# Editing an antibody Fv against an acyl-CoA thioester hydrolase

The target is an acyl-CoA thioester hydrolase from Euryarchaeota: MYKNTIIPQFSDLDGLRHVNNNIIGRWFEFGRNELFKFFTPNLEVNHKTWKLIMLKSEYDFLDQIYYGQDVEILTYILHIGNTSFIIGNEAWQDGKLKAKGKAVIVHYDYIEECKMPIPEDIKNELSKHLIKEEDIGKIYKANVE

The starting Fv, numbered sequentially along its heavy (H:) and light (L:) chains: VH: QVQLQESGPGLVAPSQSLSITCTVSGFSLTKYGLNWVRQPPGKGLEWLGMITKKGNTYYNSALKSRLSISKDNSKSQVFLKMNSLHTDDTARYYCARLRVTDNRYWGQGTTLTVSS VL: DIVLTQSPASLSASVGETVTITCRASGNIAYYVAWYQQKQGKSPQLLVYYASRLADGVPSRFSGSGSGTQYSLKINSLQPDDFGSYYCQHGLDYIVTFGGGTKLEIK

Folding the sequences together gives this model.
């Protein structure tokens, strides 16, 4: 599991003094980079070297995020398939779960335009970050305490 | 069932052009790309370039100015052309399916000798 | 472009011995490594792909391993048929790269 601390910026706020939901989505994308490095270690994003497609993403915005306090972003694995895996994300502020997300990622050959099996060694690396679905929303407090 | 067979001139003079044909069977060139690789006598393998299933081409940067790869999907043929031959171009030339998975097949190769 | 450096360039060994051939990459290649065997006068044959996955029909005395920039092919209990040349290969992008080769000779 990866954890990132985000300091909300004044420019992240909407006109109601809350962090814009689109900004939370970008925080989750940034948190996924450590997992993407297993496939593309230098994070070179071009059609020749990039090997991943995001097939689907979904977000639950459970509470508002405010300026003035740090946000903790959690990133973990929910599922590992033959050609795909599912990333989970959580945003925490002031000890409360504020948002969560899921992303379905597919291992893809852009030259042959087909799905590829995930290398077993990469599956092993991903599995170190695997959590049970029942533990969503519970991991942050367990690790802090 | 998958087969690749190279055919070429065998002997060519310096400064002339090479044309080698790879004829494939057991798969369609509309579904798989093809690579060219050469091996000078007693030396290692050198990738020359590829043509994708859609006809896009990519080349070894050191040789790009002299190389051209094309195909005829209806004849199941891929063509390698190399201009301005030098004696250092003497090698066995292979066509191959090369990707990151286990779908890898090589032809037997054809020998090109470049000499006066 | 990624450069692959194989070592040793040549190796002498006896039947029944265990040998290891290494392939060092100039940058992290994330397990996208294949190993080939080439017999004299023959085309290369796939042994290993994805760094550690044996190709179909390859004997289990062959094994691949490694991560990052360092990869290895191990051959346990050498058989007479195992002598020949070995190449590592990387294809992270459209460009394919081969190592310089290792010639494995009978002692």

Every structure and outcome here is a computed prediction, and none has been confirmed by experiment.

## H:Lys53 to Arg

H:Lys53, in CDR-H2, lies against the target's Glu112 and Glu113 and hydrogen bonds to the Glu112 backbone. There is reason to expect that Arg makes binding much weaker. The mutant cannot be placed reliably on the target, so the cause is uncertain. Keeping the positive charge is apparently not enough.

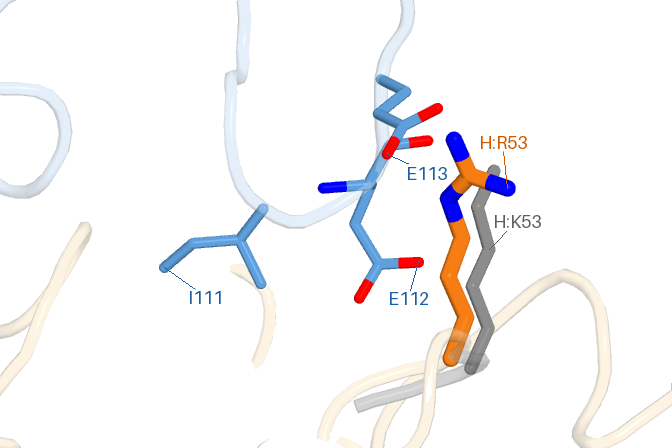
H:Lys53 to Arg, overlaid on the earlier pose near Ile111, Glu112 and Glu113, with the old side chain gray, the new one orange and the target blue. Dashes in these pictures mark polar contacts in a single prediction; the text goes by what most predictions agree on, which may be fewer bonds.

## L:Tyr94 to Phe

L:Tyr94, in CDR-L3, rests on the target's Lys48 and Ile111. Removing its hydroxyl is likely beneficial for binding. Phe keeps those contacts and also reaches the target's His47. The hydroxyl had no evident partner, so a plain hydrocarbon ring probably sits more comfortably between the isoleucine and the lysine's aliphatic stem. This mutant becomes the running best.

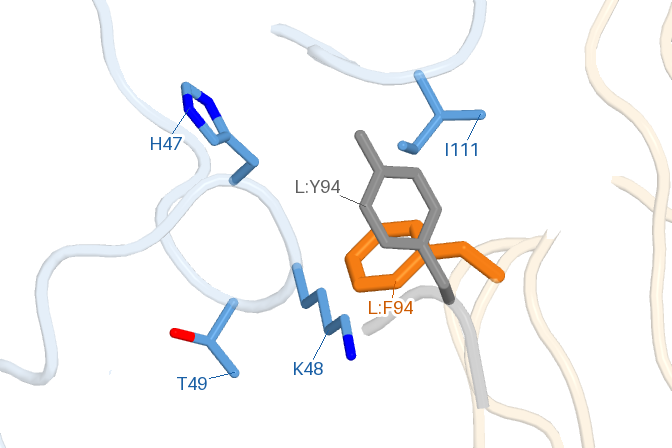
L:Tyr94 to Phe, with the target's His47, Lys48, Thr49 and Ile111.

## L:Ala30 to Arg

L:Ala30, in CDR-L1, touches Pro41 in a loop of the target. With Arg here, predicted binding falls far below that of the running best. No trustworthy complex emerges, but a long, charged side chain may simply not fit where a methyl group meets the proline ring.

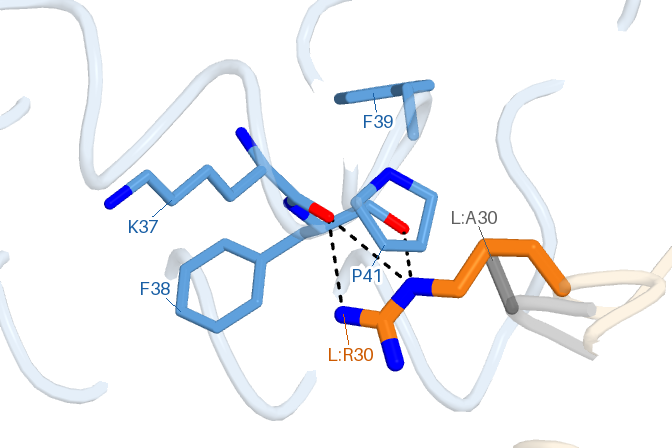
L:Ala30 to Arg, with the target's Lys37, Phe38, Phe39 and Pro41.

## L:Tyr31 to Met

Next door, L:Tyr31 leans on a target helix at Asp121 and Ile122 and hydrogen bonds to Glu125. With Met, the interface is predicted to become much weaker, and the binding geometry is left unresolved. Met is hydrophobic but flexible, and I suspect it cannot replace the flat, rigid face that a ring offers this helix.

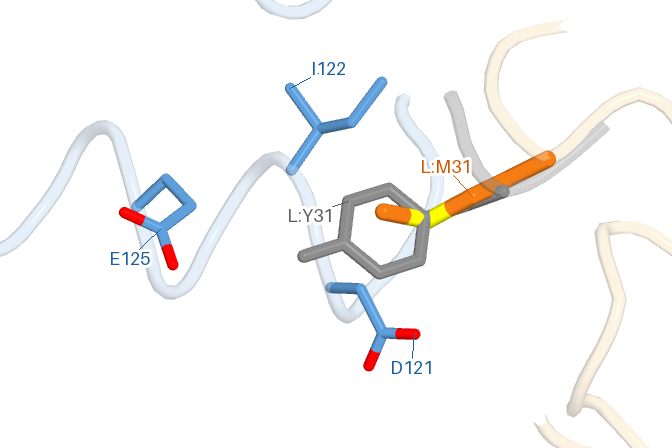
L:Tyr31 to Met, with the target's Asp121, Ile122 and Glu125.

## H:Gly33 to Lys

H:Gly33, in CDR-H1, hydrogen bonds through its backbone to the target's Glu112. We can expect Lys to weaken binding greatly. The model finds no convincing placement for this mutant. Although lysine complements glutamate in charge, the close backbone approach may leave no room for so long a side chain.

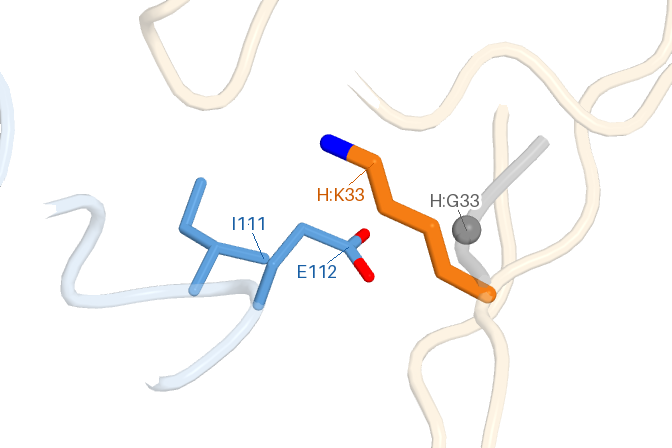
H:Gly33 to Lys, with the target's Ile111 and Glu112.

## H:Thr101 to Arg

H:Thr101, in CDR-H3, contacts the target's Pro117. Relative to the running best, Arg is likely neutral for binding. It extends along the target's Cys114, Met116 and Pro117 and hydrogen bonds to the Lys115 backbone. Perhaps the cost of ordering and desolvating an arginine cancels the extra contact. Thr stays.

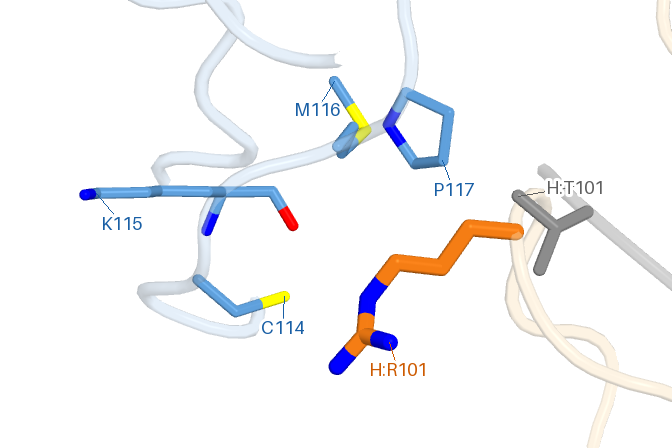
H:Thr101 to Arg, with the target's Cys114, Lys115, Met116 and Pro117.

## L:Leu92 to Tyr

L:Leu92, in CDR-L3, touches only the target's Lys51. Tyr takes predicted binding up from the running best. The new residue packs against the target's Thr40, Pro41, Thr49 and Lys51, hydrogen bonds to Glu44, and makes a backbone hydrogen bond to Lys51. It seems to fill space that Leu left open while delivering a hydroxyl to a carboxylate.

Elsewhere, H:Lys53 gains a hydrogen bond to the target's Glu113 backbone and L:Phe94 a main-chain one to Lys48, while L:Tyr32 loses touch with Ile122. The new running best carries both L:Tyr92 and L:Phe94.

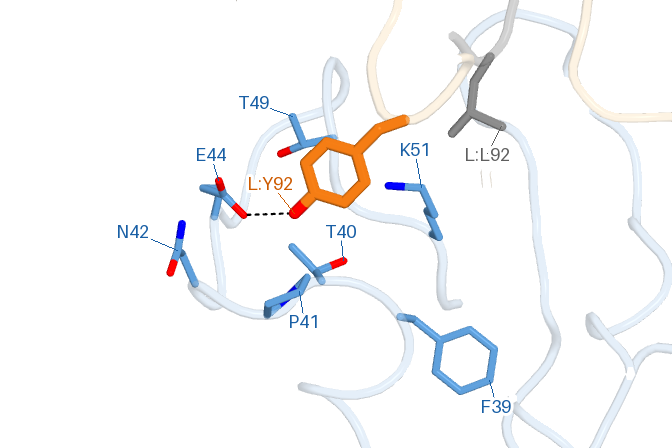
L:Leu92 to Tyr, with the two binders superimposed beside the target's Thr40, Pro41, Glu44, Thr49 and Lys51.

## H:Tyr32 to Leu

H:Tyr32, in CDR-H1, only grazes the target's Glu112. With Leu, the modelled interface is neither stronger nor weaker. Leu is just as marginal a contact, which suggests the ring contributes little. L:Tyr92 also slips off the target's Lys51 side chain without apparent cost. The edit is not kept.

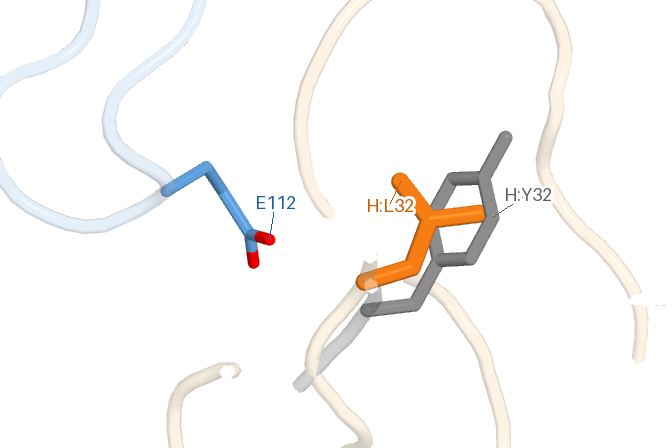
H:Tyr32 to Leu, with the target's Glu112.

## H:Tyr58 to Asp

H:Tyr58, in CDR-H2, sits against the target's Ile111. There is reason to expect that Asp leaves binding about where it is. It gives up the isoleucine for a salt bridge with the target's Lys48, and H:Lys53 loses its hydrogen bond to the Glu113 backbone. This looks like an even trade, and Tyr is retained.

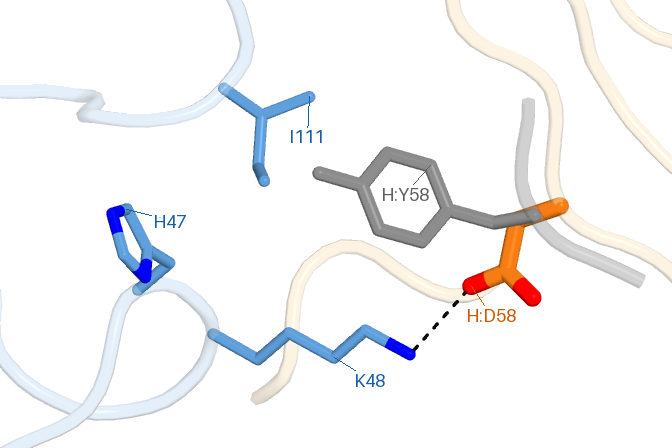
H:Tyr58 to Asp, with the target's His47, Lys48 and Ile111.

## L:Tyr31 to Phe

In the current running best, L:Tyr31 contacts the target's Asp121 and Ile122 but no longer bonds to Glu125. The edit to Phe is likely neutral for binding. The packing survives, while H:Tyr58 gains a hydrogen bond to the target's His47 and L:Phe94 loses its main-chain bond to Lys48. Taken with the Met mutant, this suggests that the ring matters and the hydroxyl is optional. The running best is unchanged.

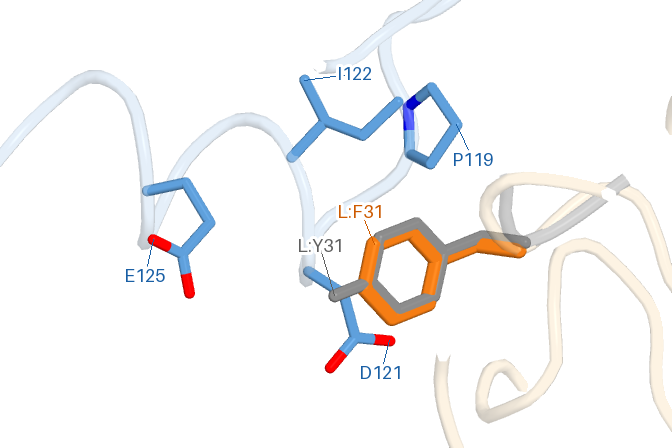
L:Tyr31 to Phe, with the target's Pro119, Asp121, Ile122 and Glu125.

## L:Tyr32 to Ile

L:Tyr32, in CDR-L1, lies against the target's Lys51 and His107, hydrogen bonding to the latter on its strand. Ile sends predicted binding sharply down, with no dependable structure of the complex. A short, branched side chain presumably lacks the reach, and it has no polar group to offer the histidine.

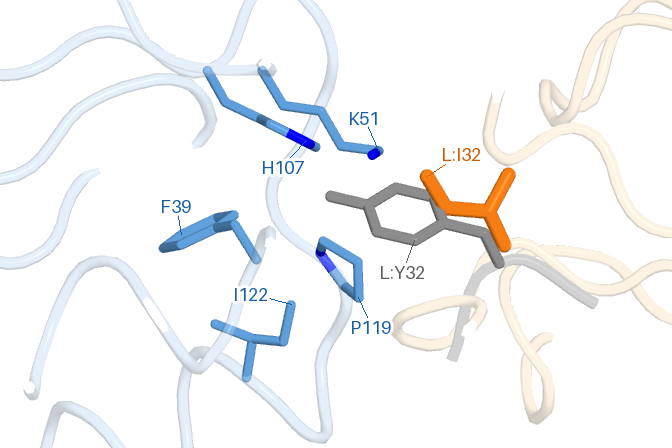
L:Tyr32 to Ile, overlaid on the earlier pose near the target's Phe39, Lys51, His107, Pro119 and Ile122.

## H:Tyr32 to His

On the heavy chain, H:Tyr32 still makes only glancing contact with the target's Glu112. With His, the interface should be about as strong as before, by prediction. His also just brushes the glutamate. Since Tyr, Leu and His behave alike, this side chain appears peripheral, and Tyr remains.

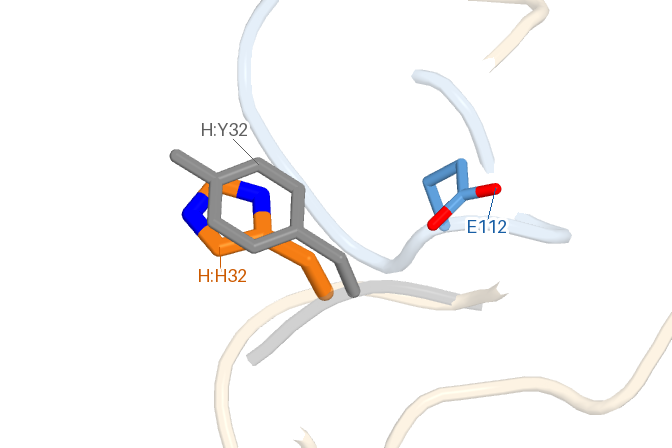
H:Tyr32 to His, with the target's Glu112.

## L:Tyr32 to His

Here His replaces L:Tyr32, the residue that contacts the target's Lys51 and hydrogen bonds to His107. We can expect much weaker binding. His keeps the target's Lys51 and finds Met116, but loses His107. L:Tyr50 also loses its hydrogen bond to the target's Pro117 backbone and L:Tyr92 lets go of Thr40 and Glu44, although H:Thr52 gains contact with Ile111. Both Ile and His are shorter than Tyr, so spanning the distance to His107 may be what keeps the light chain seated.

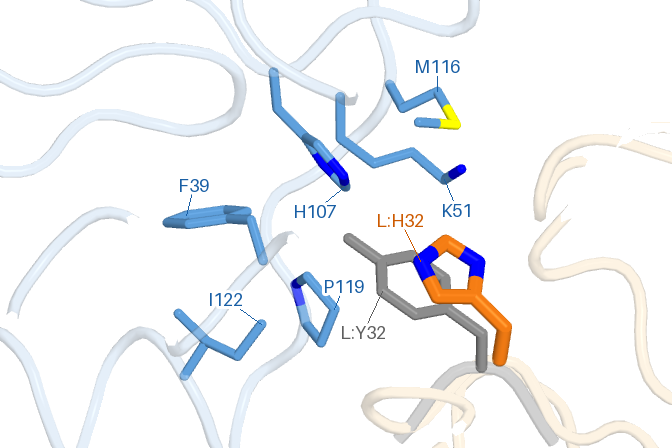
L:Tyr32 to His, with the target's Lys51, His107, Met116 and Pro119.

## H:Lys53 to Tyr

H:Lys53 now rests on the target's Glu113 and hydrogen bonds to the backbone of Glu112 and Glu113. Against the running best, Tyr is likely neutral for binding. It keeps the packing but not the hydrogen bonds. H:Arg99 exchanges its Asp109 salt bridge and Glu112 contact for the target's Cys114, and L:Phe94 loses its main-chain bond to Lys48. Neither positive charge nor slimness seems required, and the contacts do not explain why Arg fared so much worse in the starting design. Lys stays.

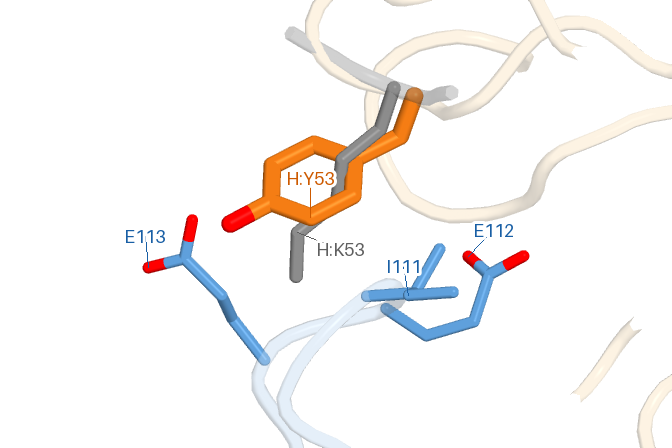
H:Lys53 to Tyr, with the target's Ile111, Glu112 and Glu113.

## L:Asp93 to Asn

L:Asp93, in CDR-L3, only skims the target's Lys48 and Thr49. With Asn, predicted binding drops steeply, and the mutant has no well-defined position on the target. Such light contacts do not account for this. The carboxylate might attract nearby lysines or hold the loop in shape between L:Tyr92 and L:Phe94, but both are conjectures.

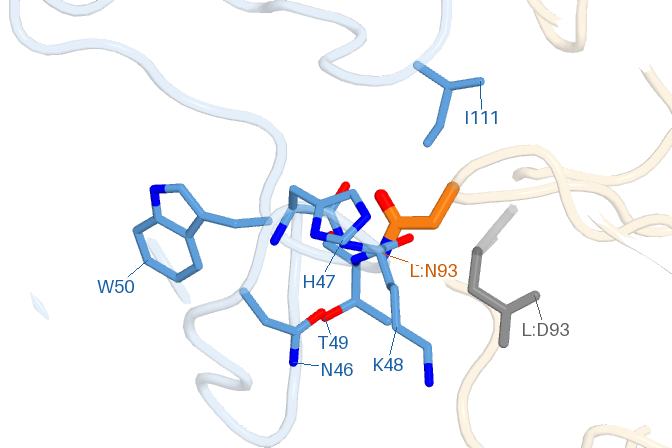
L:Asp93 to Asn, overlaid on the earlier pose near the target's His47, Lys48, Thr49 and Trp50.

## L:Asn28 to Phe

L:Asn28, in CDR-L1, touches the target's Pro41. With Phe, the interface is predicted to become far weaker. The ring still meets the proline, but L:Ala30 no longer does, and L:Tyr92 loses the target's Thr40 and its bond to Glu44. H:Thr52 picks up Ile111. The bulkier residue probably props the light chain away from the Pro41 loop.

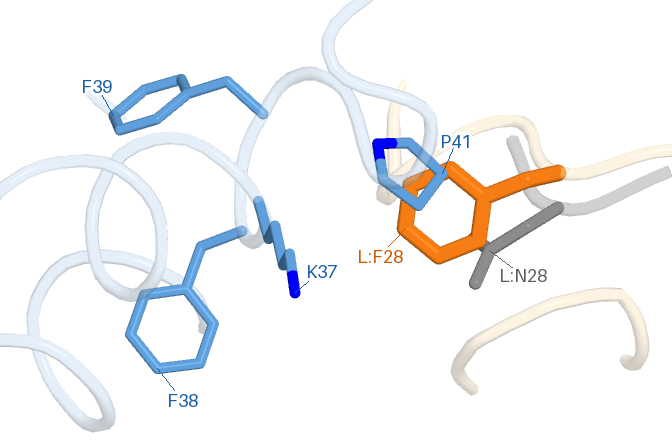
L:Asn28 to Phe, with the target's Lys37, Phe38, Phe39 and Pro41.

## What this target wants from a binder

The best design overall combines L:Tyr94 to Phe with L:Leu92 to Tyr. It is predicted to bind far better than the start, through a confidently modelled interface.

Its sequence is: VH: QVQLQESGPGLVAPSQSLSITCTVSGFSLTKYGLNWVRQPPGKGLEWLGMITKKGNTYYNSALKSRLSISKDNSKSQVFLKMNSLHTDDTARYYCARLRVTDNRYWGQGTTLTVSS VL: DIVLTQSPASLSASVGETVTITCRASGNIAYYVAWYQQKQGKSPQLLVYYASRLADGVPSRFSGSGSGTQYSLKINSLQPDDFGSYYCQHGYDFIVTFGGGTKLEIK

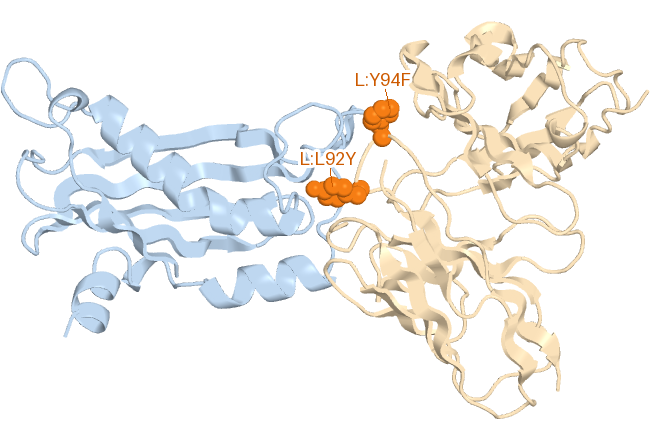
The whole final complex, with the target pale blue, the binder pale orange and the side chains that differ from the start as orange spheres.

The predictions favor light-chain aromatics matched to their surroundings: Tyr at L:92 to span the target's Pro41 to Lys51 loop region and bond to Glu44, Phe at L:94 against Lys48 and Ile111, Tyr at L:32 to reach His107, and Tyr or Phe at L:31 against the helix. They also favor keeping Asp at L:93, compact residues at L:28 and L:30 beside Pro41, and Gly at H:33 next to Glu112.

Other modelled contacts were never edited, so their worth is unknown. These include salt bridges from H:Lys54 to the target's Glu113 and from H:Arg99 to Asp109, and hydrogen bonds from L:Tyr50 to the Pro117 backbone and from L:Ser52 to Asp121.

H:32, H:58 and H:101 tolerate the substitutions tried, with no predicted gain, and H:53 accepts Lys or Tyr. The predictions argue against Arg at H:53, added bulk at L:28, L:30 or H:33, shortening L:Tyr32, removing the ring at L:31, and neutralizing L:Asp93.